# A nanobody against a nuclear transport factor 2 family protein

A phenylalanine stands out from a β-strand of the target, a nuclear transport factor 2 family protein from the Bacteroidota/Chlorobiota group. In the starting design, several nanobody side chains gather around its ring.

Target sequence: MHAYRHHIVWSIWLGAIVISAGCINPFAPGEAEGDPFENFLGDPTTIEGYYQRFQNAYQLRDTTLYGPLIHPEFLFTFRDFEQNVDITWGRAEEMWATYNLFLNSAEIQMQWNNIISRQANVENTFSQVVRRFSLIVVLQGSDVLRTDGSANFVLTRADSSANWQLISWRDESDL

Starting nanobody: QVQLVESGGGLVQPGRSLRLSCAASGYTFIIPYMAWYRQAPGKQRELVASIIRSGGTLYADSVKGRFTISRDNGKNTVYLQMNSLKPEDTAVYYCNVNLEDYWGQGTQVTVSS

This is the structural model for those sequences.
């Protein structure tokens, strides 16, 4: 996931100056009760529903669905294989990188695969999950990027009735 | 350059206690996720306990009730209080921050039976 996000962001900044005024508030809460679309998106109070919402946010290319999934103190970590070092960025960079990915993609197909490990505290307010994924990105210029990998997710919430949010993500793409 | 320095290991008898600490330096922010891992000879490194900035904690089943993870956010330092130690707890203990693939030298804990 990180390799395409990193590469796409760099390419966009170097090659195109198209400033989209995105006036969408990605943090606006959804208020529709019994909404069939909300049911389709997944129950954000469950780990399974969190992954479903993450996948749907990617496939719909919708940062207003993605933003609420990301904790204010979020850190994303990935290996830069050209420099052979880990790079980290915070929520602001995550939202910007994701917005640019969504804007410059014609299609995104994301699939969550097998769970490698999952642990949660007894209060069910802190969960750590390592899970495989497959990602296909069709860029606006018809290039197709394919990757598989694993995501190490650290999820947290205030109490057992609250929505889960991602506070730390280590991406291990196979590329 | 970031640096992780683990300390507090040693040789102890079963039933005794040890307190580990790990100072993380080179960060300009309060670290969102810190953890203790351990690796016994011939085994893979395994998660022992983790803690997030807000104080939420998670423990491996094998240490639950005996070990307590804590942190000092102002110092970016994580601690592991290990009570009722067993020979099975013998390992090199490592701290980890932000799920990074960066590891210090670790600190040896040996529980002799």
């Amino acid at each position: 996931m990180h390799a395409y996000r990193h590469h796409i962001v760099w390419s966009i900044w170097l090659g195109a100056i198209v400033i989209s005024a995105g006036c969408i508030n990605p943090f606006a809460p959804g208020e529709a009760e019994g909404d069939p679309f909300e049911n389709f998106l997944g129950d954000p109070t469950t780990i399974e529903g969190y992954y479903q919402r993450f996948q749907n946010a990617y496939q719909l290319r919708d940062t207003t669905l993605y933003g609420p999934l990301i904790h204010p103190e979020f850190l994303f970590t990935f290996r830069d294989f050209e420099q052979n070092v880990d790079i980290t960025w915070g929520r602001a960079e995550e939202m910007w990188a994701t917005y640019n990915l969504f804007l410059n993609s014609a299609e995104i197909q994301m699939q969550w695969n097998n769970i490698i490990s999952r642990q949660a505290n007894v209060e069910n307010t802190f969960s750590q999950v390592v899970r495989r994924f497959s990602l296909i990105v069709v860029l606006q210029g018809s290039d197709v990027l394919r990757t598989d990998g694993s995501a190490n997710f650290v999820l947290t919430r205030a109490d057992s009735s609250a929505n889960w949010q991602l506070i730390s993500w280590r991406d291990e793409s196979d590329l | 350059q970031v640096q992780l320095v683990e300390s507090g290991g040693g040789l102890v008898q079963p039933g005794r206690s040890l307190r580990l600490s790990c100072a993380a330096s080179g960060y300009t922010f309060i670290i969102p996720y810190m953890a203790w891992y351990r690796q016994a000879p011939g085994k893979q490194r395994e998660l022992v306990a983790s803690i997030i900035r807000s104080g939420g904690t998670l423990y491996a089943d094998s240490v639950k009730g005996r070990f307590t993870i804590s942190r000092d956010n102002g110092k970016n330092t994580v601690y592991l209080q290990m009570n009722s130690l067993k020979p099975e707890d013998t390992a090199v203990y490592y701290c980890n921050v932000n799920l990074e693939d960066y590891w210090g030298q670790g600190t040896q804990v040996t529980v002799s039976s």

The ring belongs to target Phe126, and the nanobody's three binding loops, CDR1 to CDR3, spread over the surrounding strands. Numbering runs sequentially along each chain, without an antibody scheme. All structures and changes in binding described here come from computation, not experiment. Each variant is made from, and compared with, the best design so far, called the current lead.

## L99G

Binder Leu99, in CDR3, rests against target Asn152, Val154, Ser168 and Arg170. Replacing it with glycine brings a large predicted loss, and no reliable binding geometry emerges. Glycine offers neither side-chain packing nor a polar side chain, and it may also loosen the loop.

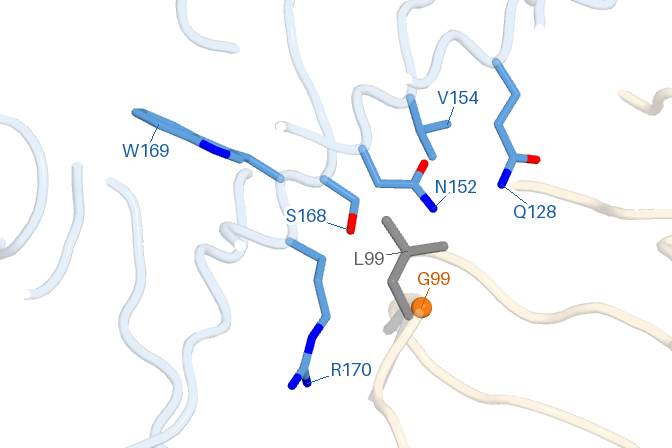
L99G overlaid on the earlier pose, with the old side chain gray, the new residue orange and target residues, including Asn152, Val154 and Arg170, blue. The close-ups each come from a single predicted structure, whose polar contacts are dashed; only those that persist from model to model count as bonds in the text.

## L58K

In CDR2, binder Leu58 lies against target Gln119, Ala120, Phe126 and Ser127. The lysine variant scores far below the current lead and cannot be placed with confidence. A charged side chain is probably a poor substitute for branched hydrocarbon on this uncharged patch.

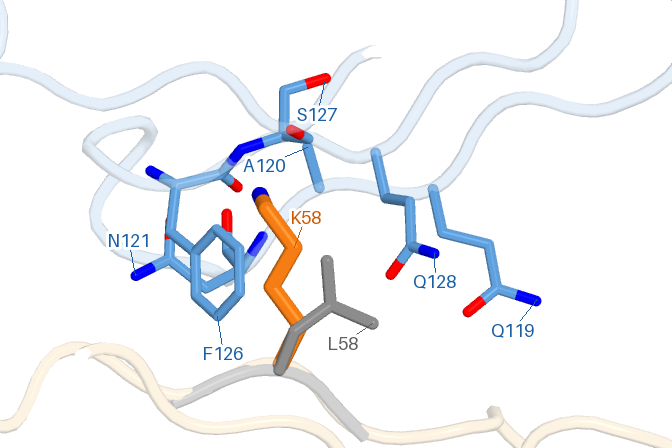
L58K overlaid on the earlier pose, beside target Gln119, Ala120 and Phe126.

## E100L

Binder Glu100, in CDR3, only grazes target Thr77, Asp86, Thr88 and Arg170. Leucine here is predicted to be harmful, and the pose becomes uncertain. These polar neighbours may prefer a side chain capable of hydrogen bonding.

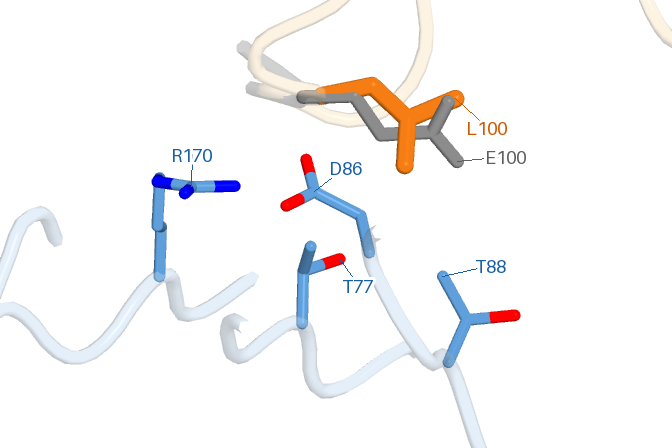
E100L with target Thr77, Asp86, Thr88 and Arg170.

## I52Y/L99N

Binder Ile52, which touches target Phe126 and Thr156 from CDR2, becomes tyrosine, while Leu99, next to target Val154 and Ser168, becomes asparagine. The result is a much poorer predicted binder with no dependable pose. Tyrosine may crowd the isoleucine's space, but the two effects cannot be separated.

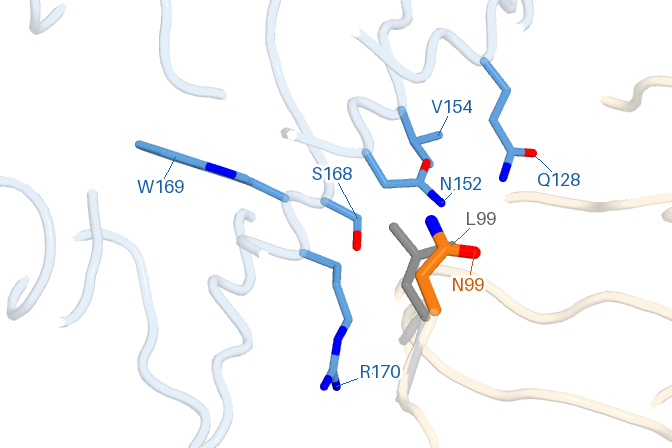
L99N overlaid on the earlier pose, near target Asn152, Val154 and Ser168.

## I52F/L58M

Binder Ile52 and Leu58, both in contact with target Phe126, become phenylalanine and methionine. The pair is far inferior by the score, and its placement is unresolved. Both replacements are hydrophobic, which suggests that shape also matters at one or both positions.

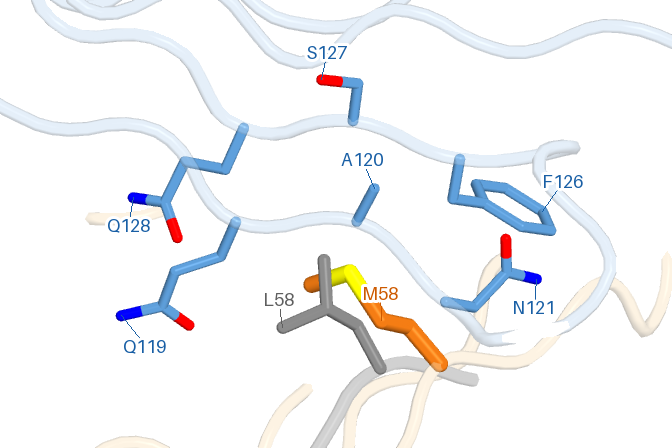
L58M with target Gln119, Ala120 and Phe126.

## R53T/G56R

In CDR2, threonine replaces Arg53, which forms a salt bridge with target Glu73, and arginine replaces Gly56, which brushes target Phe126. Together they are predicted to be very harmful, leaving no trustworthy model of the complex. Removing the charge pair is a plausible cause, though the new arginine could contribute.

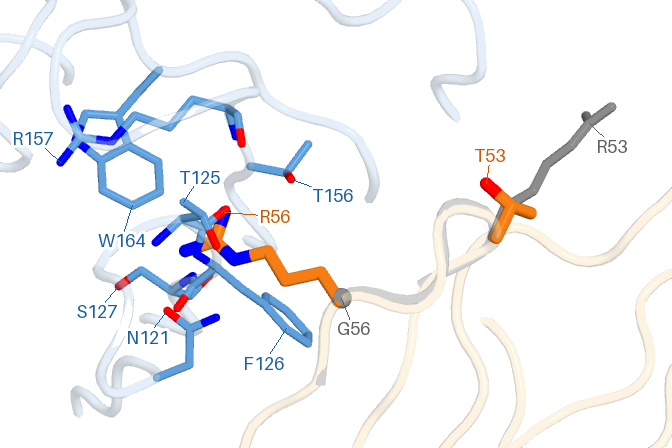
R53T/G56R overlaid on the earlier pose, near target Thr125, Phe126 and Arg157.

## Y33F/L99S

Binder Tyr33, in CDR1, contacts target Phe126, Gln128 and Val154 and hydrogen-bonds to Gln128. It becomes phenylalanine, while Leu99, against target Val154 and its neighbours, becomes serine. This variant is a predicted gain and replaces the starting design as the current lead.

Phe33 keeps the packing but loses the hydrogen bond. Ser99 gives up the leucine's contacts and hydrogen-bonds to the backbone of target Thr77. The nanobody shifts, bringing its Val2 against target Asp86, with a backbone hydrogen bond, and its Tyr27 against Thr77. Binder Pro32 and Ile52 lose contact with target Ile167 and Thr156, respectively, and binder Asn98 loses its backbone bond to Thr77. The benefit may lie in this new seating.

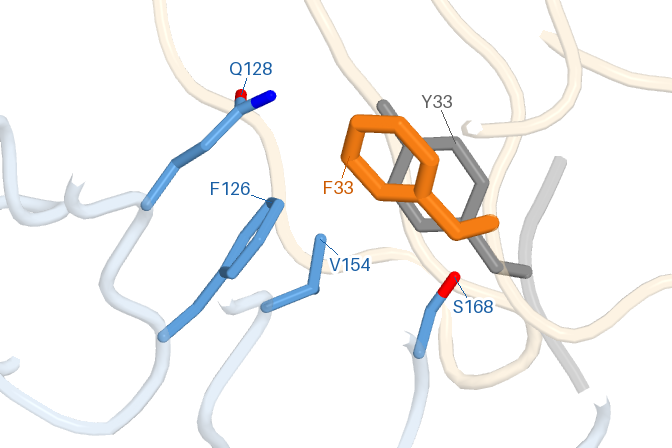
Y33F with target Phe126, Gln128, Val154 and Ser168.

## E100P

Binder Glu100 now leans on target Arg170. Substituting proline causes a large predicted loss, with no credible pose. Proline restricts the backbone and removes its amide hydrogen, either of which could disturb CDR3.

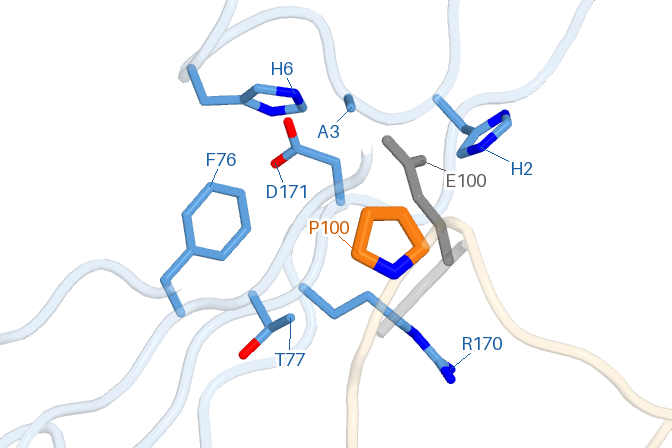
E100P with target residues including Phe76, Thr77 and Arg170.

## L58N

In the current lead, Leu58 spans target Gln119, Ala120, Asn121, Phe126 and Gln128. With asparagine there, the design scores far below the lead and has no well-defined placement. Asparagine is close to leucine in size, so this result, like that for lysine, suggests a need for nonpolar packing.

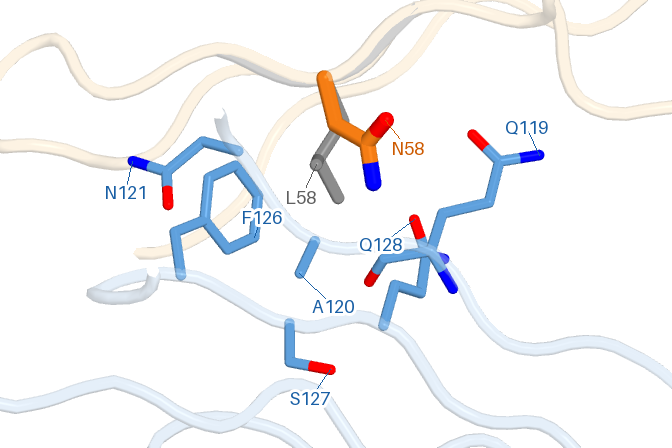
L58N overlaid on the earlier pose, beside target Gln119, Asn121 and Phe126.

## F33Y

Binder Phe33, lying against target Phe126, Gln128 and Val154, reverts to tyrosine. The substitution is predicted to be helpful and is carried forward. The ring keeps its contacts and the hydrogen bond to Gln128 returns, probably explaining the gain. The current lead now differs from the start only by L99S, which isolates serine as a favourable change in its own right.

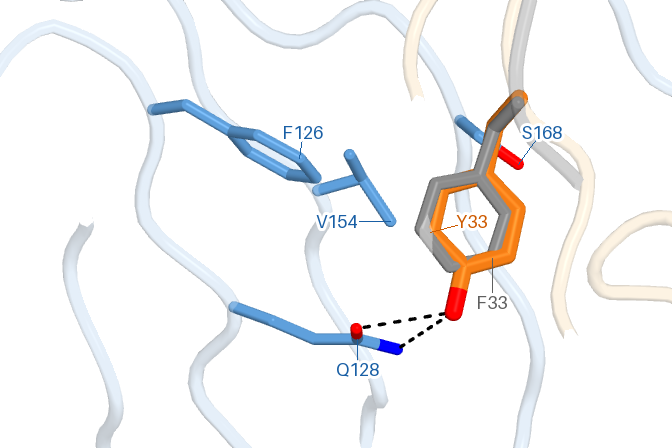
F33Y with target Phe126, Gln128 and Val154.

## G56K

Binder Gly56, in only glancing contact with target Phe126, becomes lysine. The variant is superior by the score and becomes the current lead.

Lys56 lies along target Thr125 and Phe126 and hydrogen-bonds to the backbone of Arg157, while binder Ile52 trades target Ile167 for Thr156. Lysine seems to suit this spot because its hydrocarbon stem can pack while its amino group reaches a backbone carbonyl.

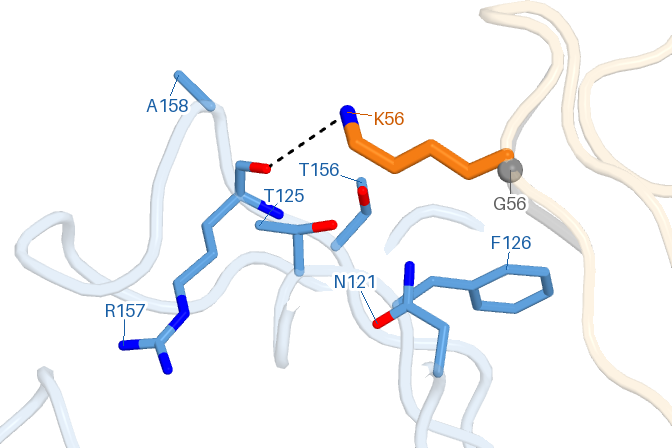
G56K with target Thr125, Phe126 and Arg157.

## I31N/E100Y

Binder Ile31, a CDR1 residue without lasting target contact, becomes asparagine, and Glu100, against target Arg170, becomes tyrosine. The pair makes a better predicted binder, and both substitutions are kept.

Asn31 also lacks a steady partner. Tyr100 packs against target Thr77 and Asp86, hydrogen-bonds to Arg79 and Asp86, and bonds through its backbone to Arg170. Binder Tyr27 gains a hydrogen bond to target Thr77, and framework Tyr37 bonds to target Gln128 and Asn152. Meanwhile, binder Tyr33 leaves Phe126, and binder Asn98 loses a bond to target Ser168. Tyrosine's combination of ring and hydroxyl, which leucine and proline lack, is a plausible explanation, but neither substitution is tested alone.

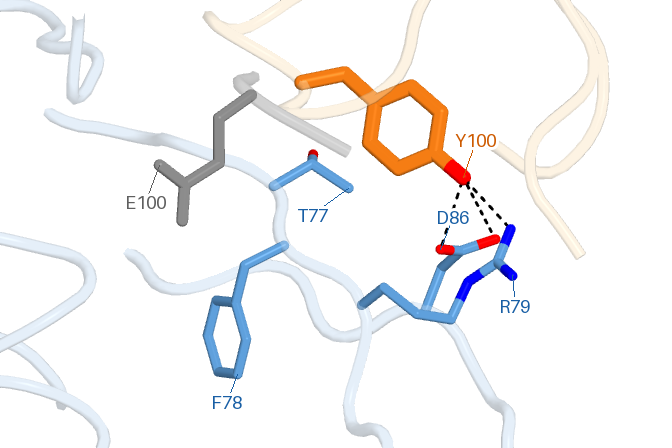
E100Y with the old binder overlaid on the new pose, beside target Thr77, Phe78, Arg79 and Asp86.

## I51F

Binder Ile51, in CDR2, scarcely reaches target Phe126. Phenylalanine in its place is predicted to be very harmful, and no convincing pose is found. The contacts do not explain this, although a larger side chain might disrupt the nanobody's own packing.

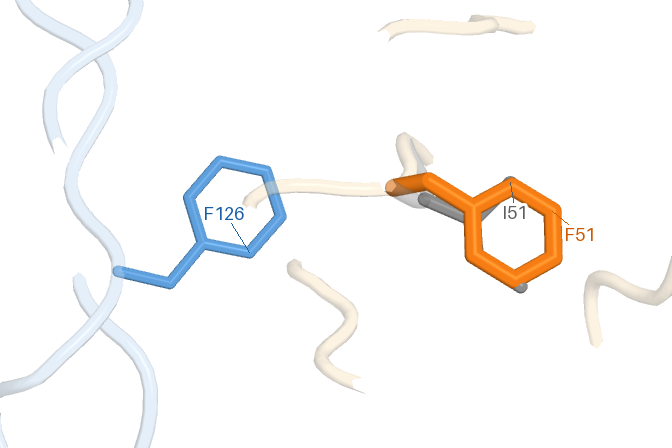
I51F overlaid on the earlier pose, with target Phe126.

## Y33V

Binder Tyr33 now touches target Gln128, Val154 and Ser168 and still hydrogen-bonds to Gln128. The valine variant scores below the current lead.

Val33 retains Val154 and Ser168 but no longer reaches Gln128. Among other adjustments, binder Tyr37 and Asn96 gain hydrogen bonds to target Arg170, while binder Tyr27 loses its bond to Thr77. As with phenylalanine, the missing bond to Gln128 is a likely cost.

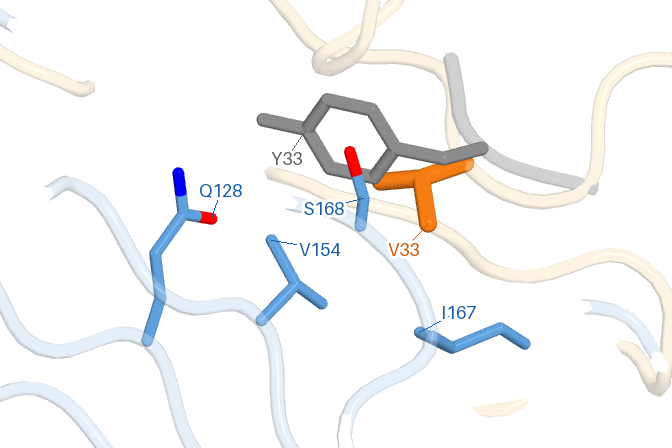
Y33V with target Gln128, Val154, Ile167 and Ser168.

## S50W

Binder Ser50, at the start of CDR2, also hydrogen-bonds to target Gln128. Exchanging it for tryptophan gives a large predicted loss and leaves the binding mode in doubt. The bulky indole probably cannot fit where the small hydroxyl sits.

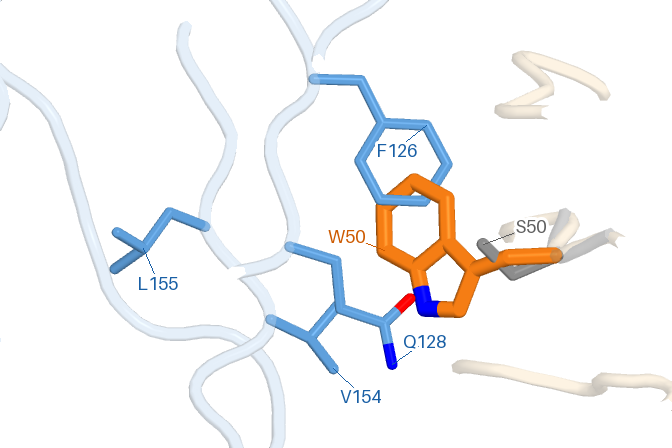
S50W overlaid on the earlier pose, near target Phe126, Gln128 and Val154.

## K56L/Y59E

Leucine replaces binder Lys56, which contacts target Thr125, Phe126 and the Arg157 backbone. Glutamate replaces Tyr59, a CDR2 residue that just skims target Gln119. The variant is far inferior by the score.

Leu56 preserves the packing but cannot bond to Arg157, and Glu59 stays peripheral. Binder Tyr27 parts from target Thr77, although binder Asn96 and Asn98 gain bonds to target Arg170 and Ser168, respectively. The lost bonds may matter, but so may the added negative charge.

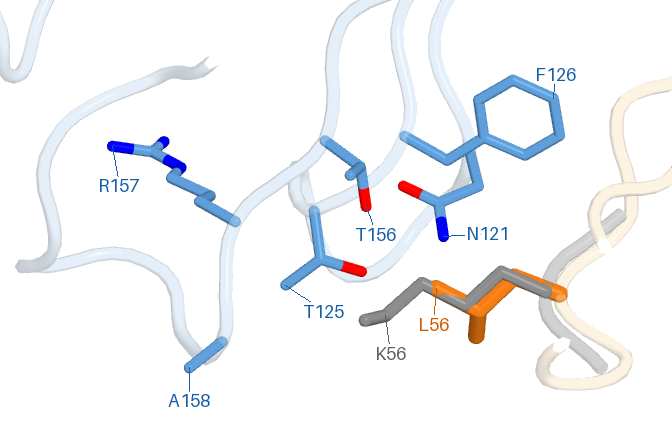
K56L with target Thr125, Phe126 and Arg157.

## I52Y/N98F

Binder Ile52, against target Phe126 and Thr156, becomes tyrosine. In CDR3, phenylalanine replaces Asn98, which touches target Leu75 and Phe76 and pairs backbone to backbone with Thr77. This is a much poorer predicted binder, without a reliable pose. Every variant with an aromatic residue at position 52 fares badly, suggesting crowding, but each carries a second substitution.

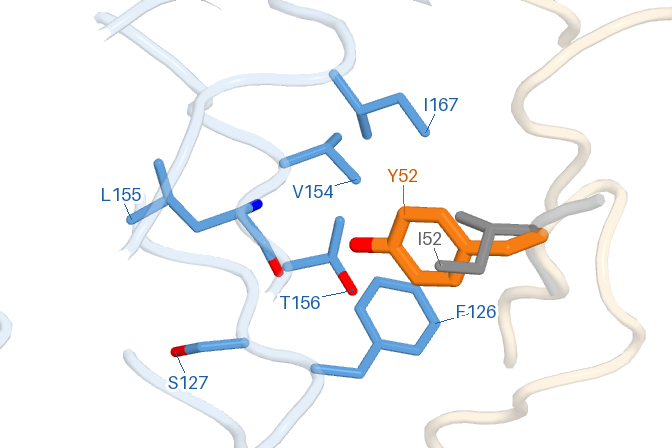
I52Y overlaid on the earlier pose, near target Phe126, Val154 and Thr156.

## Y27Q/Y59W

Binder Tyr27, in CDR1, packs and hydrogen-bonds with target Thr77, while binder Tyr59 lies at the fringe of target Gln119. Changing them to glutamine and tryptophan is predicted to be harmless but brings no clear gain, so the current lead stands. Gln27 only brushes target Asp86 and Thr88, and Trp59 remains marginal. The Tyr27 contacts appear dispensable, unless the two substitutions offset each other.

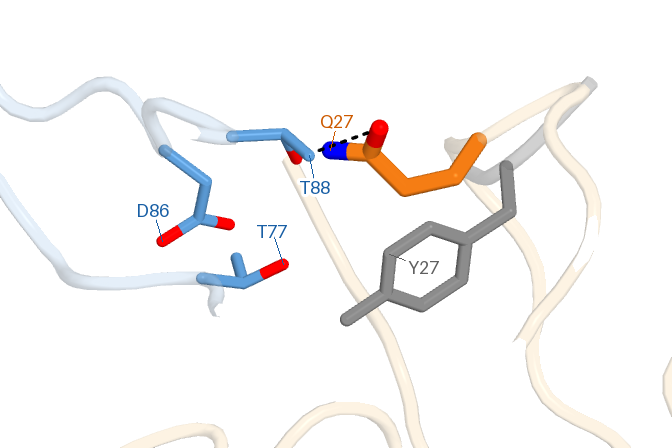
Y27Q with target Thr77, Asp86 and Thr88.

## I31N/G56K/L99S/E100Y in combination

The best design overall carries these four substitutions. It scores far above the start, and its interface is predicted with confidence.

Final nanobody: QVQLVESGGGLVQPGRSLRLSCAASGYTFINPYMAWYRQAPGKQRELVASIIRSGKTLYADSVKGRFTISRDNGKNTVYLQMNSLKPEDTAVYYCNVNSYDYWGQGTQVTVSS

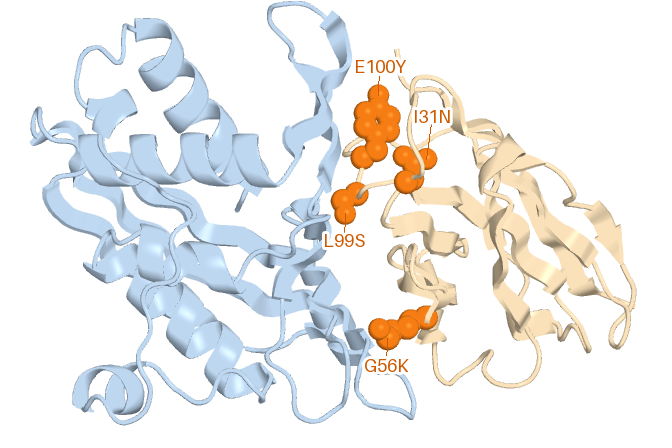
The whole final complex, with the target pale blue, the binder pale orange and side chains that differ from the start as orange spheres.

Around target Phe126, the predictions favor branched aliphatic side chains at binder positions 52 and 58, with a lysine at 56 that both packs and reaches the Arg157 backbone. Binder Arg53 keeps its salt bridge to target Glu73, though its value is never tested alone. Target Gln128 is best served by hydroxyl groups, from tyrosine at binder position 33 and a small serine at 50, joined in the final model by Tyr37.

In CDR3, the predictions favor side chains that can hydrogen-bond. Binder Ser99 ends up bonded to target Ser168 and the Trp169 backbone, while Tyr100, introduced alongside Asn31, bridges target Arg79 and Asp86. Binder Asn98 pairs with the backbone of target Thr77.

The predictions argue against lysine or asparagine at binder position 58, glycine at 99, leucine or proline at 100, and loss of the hydroxyl at 33. They also disfavor large aromatic side chains at 50, 51 and probably 52, where extra hydrophobic bulk seems to count for less than fit.